Edits to a minibinder against a peptidase M13 domain

The target is a vertebrate protein containing a peptidase M13 C-terminal domain, and the sequence used may cover only that domain. Its site is a largely hydrophobic surface formed by helices and bordered by loops.

Target sequence: GRKYDKHGNLHQWWSNTSIARFSEKSQCMIEQYNNYYWKEAQLPLKGKRTLGENIADSGGVREAFRAYRKWIKDSRGGQEEPLLPGLNLTHNQLFFISYAHVRCQAHRPGEARQMVLVGAHSPPEFRVLGSMSNFPEFARAFQCAEGTTMNRGQAGVPRLV

Starting minibinder, 63 residues: MRRFDFSRLAELFGGPLTPLDALVIIFFAAHPDVERPAREFGVSDERKERLRRAIEEYERRFS

Predicted complex (target, then binder):
């Protein structure tokens, strides 16, 4: 932070209210990922262990989406992309489907149980599922019903800086 | 994307696929368990079973 206290401590630049809000939303995300069961490992995920990367994933999909929307506006004049054969998709639906397709096809680790117990990253399918479920633009693009897993409403969706 | 021809999957499914169906298919390819993605994306049990049969037939014929 930019703040400099009398003890030379530059690390506490958040207010106590902001720290409490961050902790509450972080706990919500921890609980969300704890409830993902990974069959290959025969274990639920350890959301506290992966929290930092799960927060980064949520920010990453948001920034990728923003960049995609800017590219559409700058390069296409706002015109929608051509449809994939067999599917009628909006630009936003195409973005999320492509996001999932690329990342769910990422290489799987050979030691699933070890990944859960000591790894810093959630498995690829849960990185995708978790990040999309926490991004309101996903629910909007796919018209997910409020109160469902992919559209938990504002109170249930952690938004972390 | 070339791992799935959604036009052929729609033929095997017996009707048009929705965007949520496409997500279910993608997650199945990464992990052959249609139950979780169908539940997470709110796909009905009837539609889930149709998707499962279409995906299994697709893999038999085209993989």
């Amino acid at each position: 932070g930019r703040k400099y206290d009398k003890h030379g401590n530059l690390h506490q630049w958040w207010s106590n209210t902001s720290i409490a809000r961050f902790s509450e939303k972080s706990q919500c995300m921890i609980e969300q990922y704890n409830n993902y069961y990974w069959k290959e490992a025969q274990l639920p995920l350890k959301g506290k262990r992966t929290l930092g990367e799960n927060i980064a994933d949520s920010g990453g999909v948001r920034e990728a989406f923003r960049a995609y929307r800017k590219w559409i506006k700058d390069s296409r004049g706002g015109q929608e992309e051509p449809l994939l054969p067999g599917l009628n998709l909006t630009h936003n639906q195409l973005f999320f489907i492509s996001y999932a397709h690329v990342r769910c096809q990422a290489h799987r680790p050979g030691e699933a149980r070890q990944m859960v117990l000591v790894g810093a990253h959630s498995p690829p399918e849960f990185r995708v599922l978790g990040s999309m479920s926490n991004f309101p633009e996903f629910a909007r693009a796919f018209q997910c019903a409020e109160g469902t897993t992919m559209n938990r409403g504002q109170a249930g969706v952690p938004r972390l800086v | 994307m070339r791992r799935f021809d959604f036009s052929r999957l729609a033929e095997l499914f017996g009707g048009p696929l929705t965007p949520l169906d496409a997500l279910v298919i993608i997650f199945f390819a990464a992990h052959p368990d249609v139950e979780r993605p169908a539940r997470e994306f709110g796909v009905s049990d009837e539609r889930k079973e149709r998707l499962r049969r279409a995906i299994e037939e697709y893999e038999r014929r085209f993989s």

All structures and outcomes here are predicted rather than measured, so real binding may differ.

In the starting design, binder helix 2 lays P19, L20, L23, I26, F27 and A30 across the site, while helix 3 adds R36, E40 and F41. Each mutant is made from and compared with the baseline, the best design so far.

1. L20→S with R36→M is computed to be strongly unfavorable. In the baseline, L20 rests on target F142 and R36 on target F126. Serine offers less nonpolar surface and methionine removes a charge, but the mutant cannot be placed reliably, leaving the cause open.

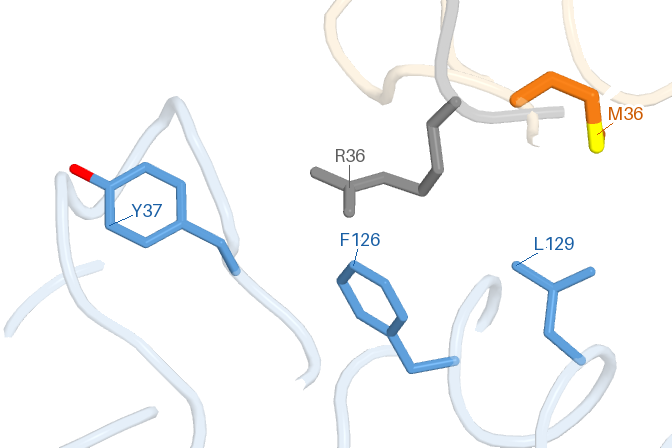
R36→M is shown near target Y37, F126 and L129, with the old side chain gray, the new one orange and target residues blue. Dashes in these pictures mark polar contacts in a single prediction; a bond that most other predictions lack is treated as absent in the text.

2. L23→I with F27→H also comes out as strongly unfavorable. Binder L23 normally meets target I97, F138 and F142, while F27 lies among target C104, E125, V128, L129 and M132. No dependable binding mode emerges; a β-branched side chain, a polar ring or both may fit this hydrophobic center poorly.

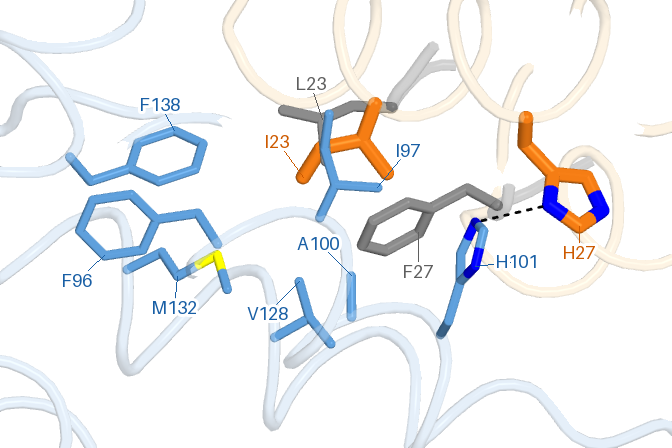
L23→I and F27→H are shown with target I97, V128, M132 and F138.

3. For L20→D with E40→Y, the computed effect is highly unfavorable. The edits put a charge where leucine covered target F142 and a bulky ring where glutamate met target L129. Either could be disruptive, but the mutant's position is too uncertain to tell.

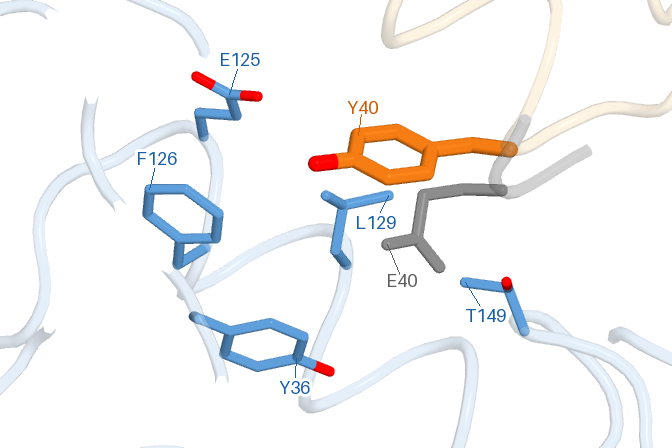
E40→Y is shown with target Y36, F126, L129 and T149.

4. M1→S with A30→G is computed to be favorable, and both edits enter the baseline. At the binder's N-terminus, serine gives up methionine's contacts with target S98 and H101. Glycine loses alanine's contact with target C104 and its backbone hydrogen bond to target R108, and only grazes target Q105, A106 and H107. Binder F6, in helix 1, gains contact with target L84. The local losses do not explain the improvement, though the N-terminal region may settle better.

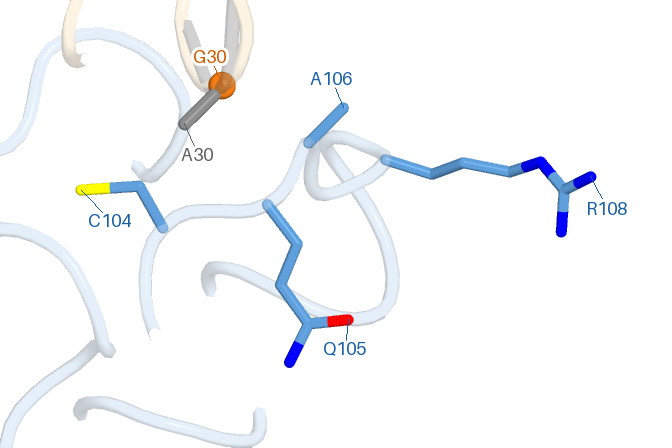
A30→G is shown with target C104, Q105, A106 and R108.

5. The prediction for S7→N with L20→H is unfavorable. In helix 1, S7 shares a backbone hydrogen bond with target P85; asparagine instead leans on that proline and bonds to the target G86 backbone. Histidine stays against target F142 and adds a hydrogen bond to its backbone. These new bonds may not repay the cost of taking polar groups out of water.

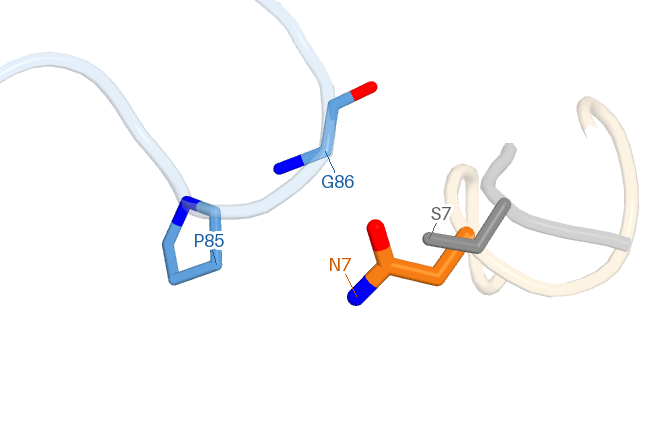
S7→N is shown with target P85 and G86.

6. F6→A with E40→D is computed to be strongly unfavorable. Baseline F6 touches target L84, G86 and L87 and forms a backbone hydrogen bond with target P85, whereas alanine keeps only L84. The shorter aspartate retains target L129 but loses T149. Binder R36 also loses its hydrogen bond to the target Y37 backbone, and binder F41 leaves target M132, suggesting a wider loosening.

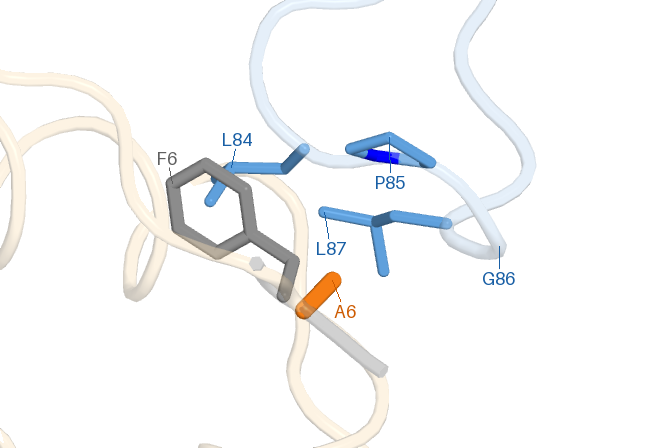
F6→A is shown with target L84, P85, G86 and L87.

7. Combining F27→M and G30→A gives an unfavorable prediction. Methionine keeps most of the ring's partners but misses target M132, while alanine regains target C104. Binder I26 loses target A100, and binder H31 loses a hydrogen bond to target E40. A flexible chain probably fills the central pocket less well than phenylalanine.

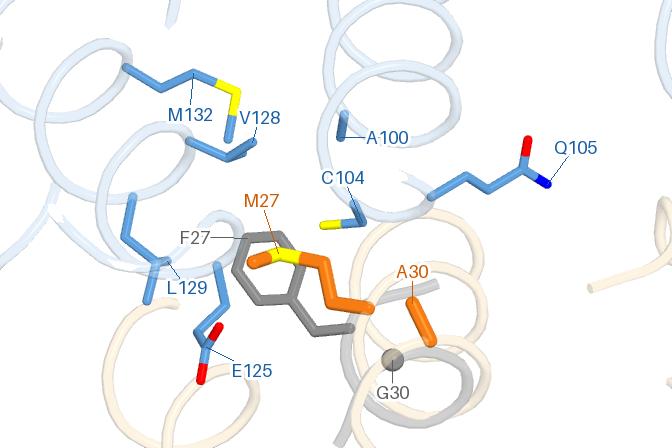
F27→M and G30→A are shown with target C104, V128, L129 and M132.

8. E40→I with G42→E is modelled as highly unfavorable. Isoleucine keeps target L129 and T149 and adds M150, the new loop glutamate reaches target T148, and binder S7 settles against target P85. However, binder F41 loses target L129, M132 and F138. The peripheral gains seem to come at the price of displacing this aromatic anchor.

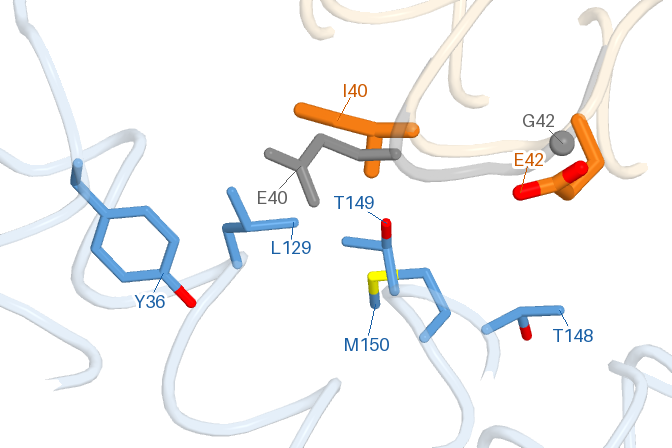
E40→I and G42→E are shown with target L129, T148, T149 and M150.

9. G30→M with F41→L is computed to be unfavorable. Methionine reaches target C104, P124 and E125, but binder F27 loses C104, perhaps through crowding. Leucine at position 41 holds target F138 and M150 without spanning to L129 and M132 as the larger ring does.

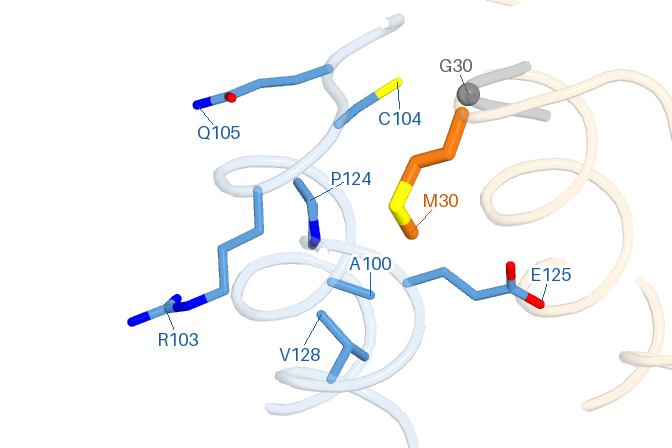
G30→M is shown with target C104, P124 and E125.

10. F6→L and R36→L together have a strongly unfavorable computed effect. They replace the ring beside target L84 and L87, and the arginine that lies on target F126 and bonds to the Y37 backbone. A leucine side chain cannot make that bond, although no trustworthy complex is available to confirm the cause.

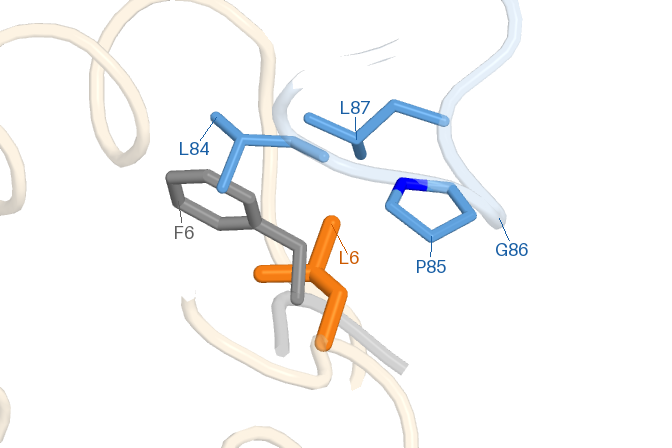
F6→L is shown with target L84, P85, G86 and L87.

11. R36→K with F41→H is likewise predicted to be strongly unfavorable. The binder finds no well-defined placement. Lysine keeps the charge but lacks arginine's flat, hydrogen-bonding head near target Y37 and F126. Histidine brings polarity to the patch formed by target L129, M132, F138 and M150. Either difference could matter.

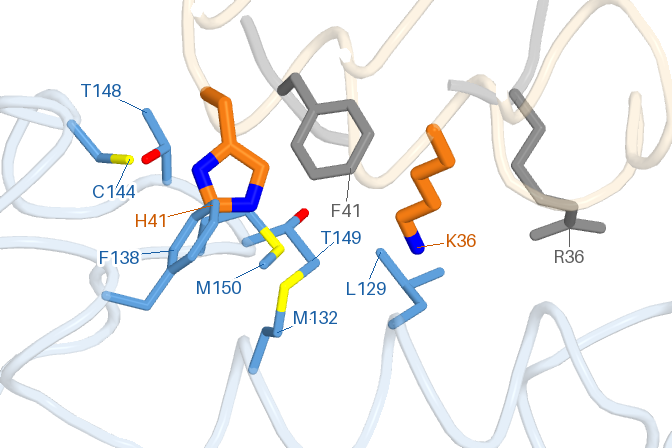
F41→H and R36→K are shown with the mutant overlaid on the baseline pose, alongside target L129, M132, F138 and M150.

12. For L23→F with R36→Q, the computed result is highly unfavorable. Phenylalanine keeps leucine's partners and adds target F96, A100 and M132. Glutamine touches target F126 and L129 but drops the bond to Y37. Binder H31 trades its hydrogen bond with target E40 for contact with C104, and binder E35 gains a salt bridge to target K39. Meanwhile, binder F27 loses target L129 and binder F41 loses target M132, so the new ring may compete with the existing ones for space.

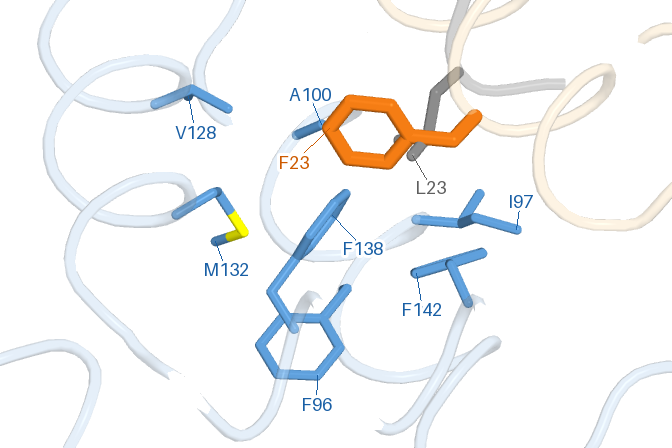
L23→F is shown with target F96, I97, A100, M132, F138 and F142.

13. P19→W with P32→L is computed to be strongly unfavorable. P19 sits early in helix 2 against target L89, Q93 and F142, while P32, in the following loop, just brushes target E40. The mutant's docking is unresolved; tryptophan may be too large, or losing the prolines may relax the binder's shape.

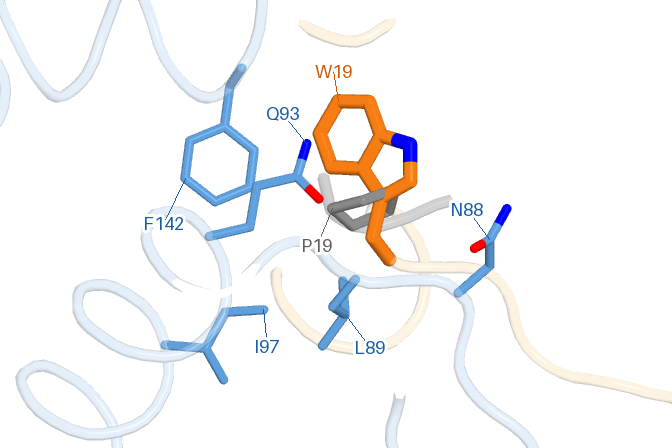
P19→W is shown with target L89, Q93 and F142.

14. A22→L with G30→A has a favorable computed effect, and both edits are carried forward. On helix 2, A22 reaches only target L87, whereas leucine also meets L89 and I97. Alanine at position 30 restores contact with target C104. Both plausibly fill spare hydrophobic space without displacing neighbors, though their contributions cannot be separated.

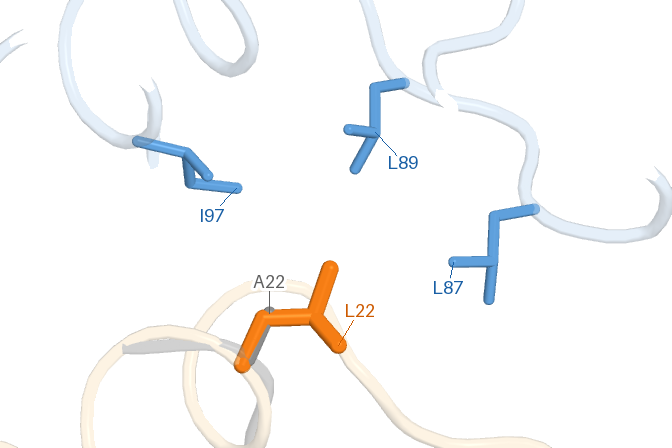
A22→L is shown with target L87, L89 and I97.

15. H31→T with R36→E is predicted to be unfavorable. Binder loop residue H31 lies against target E40, while threonine only skims target E125. Glutamate at position 36 makes no lasting contact, giving up both target F126 and the bond to Y37. This edge of the interface appears to lose support.

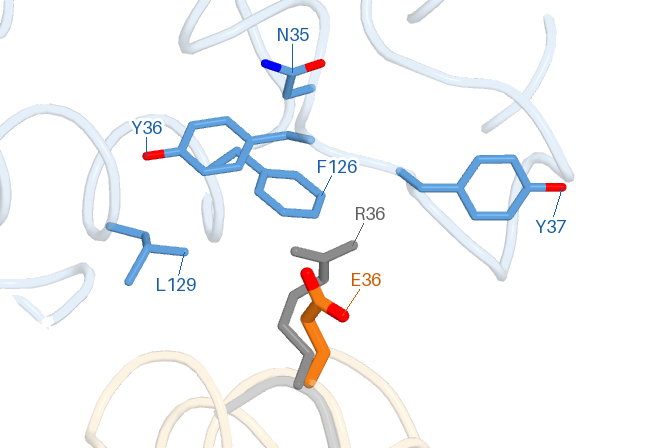
R36→E is shown with target Y36, Y37 and F126.

16. L23→F with A30→P is computed to be strongly unfavorable. No reliable arrangement is found for the complex. Phenylalanine may again crowd the space around target I97, F138 and F142, and proline, lacking a backbone NH, may distort helix 2 beside target C104.

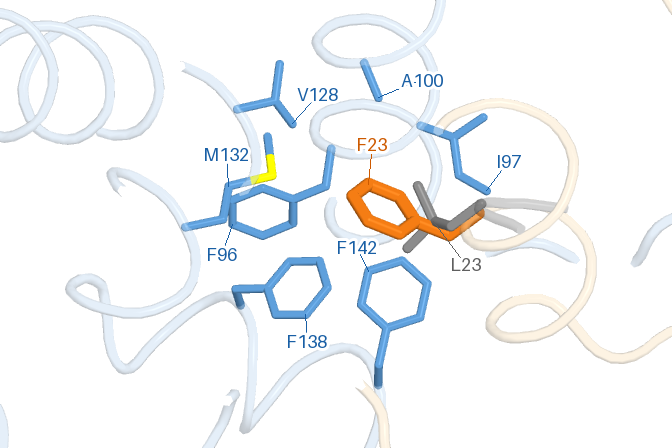
L23→F is shown with target I97, M132, F138 and F142.

17. I26→V with F27→L yields a highly unfavorable prediction. Valine keeps target A100 and H101 but loses I97 and C104; leucine keeps target E125, V128 and L129 but loses C104 and M132. Binder F41 also leaves target M132. Binder H31 shifts from target E40 to E125 and binder E40 gains target T149, which apparently cannot offset an underfilled center.

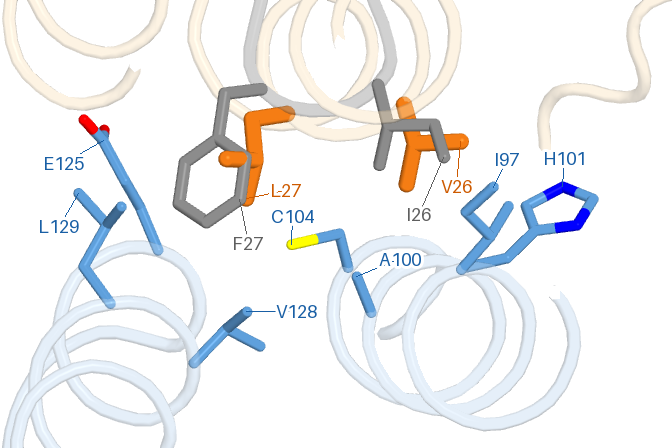
F27→L and I26→V are shown with target I97, A100, H101, C104 and L129.

The best design overall is mutant 14, computed to be far more favorable than the start. It carries M1→S and A22→L, with position 30 returned to alanine.

Final sequence: SRRFDFSRLAELFGGPLTPLDLLVIIFFAAHPDVERPAREFGVSDERKERLRRAIEEYERRFS

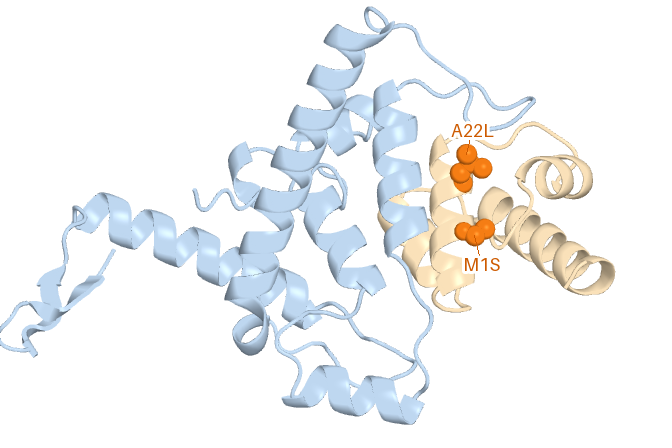
The final complex is shown with the target pale blue, the binder pale orange and side chains that differ from the start as orange spheres.

The predictions favor a closely fitted hydrophobic face, although paired edits make each position's preference an inference. Binder L23, I26, F27 and F41 carry the center, covering target I97, C104, L129, M132 and F138. Leucine appears to suit position 23, isoleucine 26, and phenylalanine both 27 and 41. Around them, the favored binder has L22 toward target L87 and L89, P19 and L20 on target F142, F6 beside target L84, and a small residue at 30. At the polar edge, binder R36 bonds to the target Y37 backbone and binder D33 pairs with target K39. The predictions discourage smaller or polar side chains in the center, extra bulk at 23, proline at 30, and added peripheral contacts that cost F27 or F41 their own.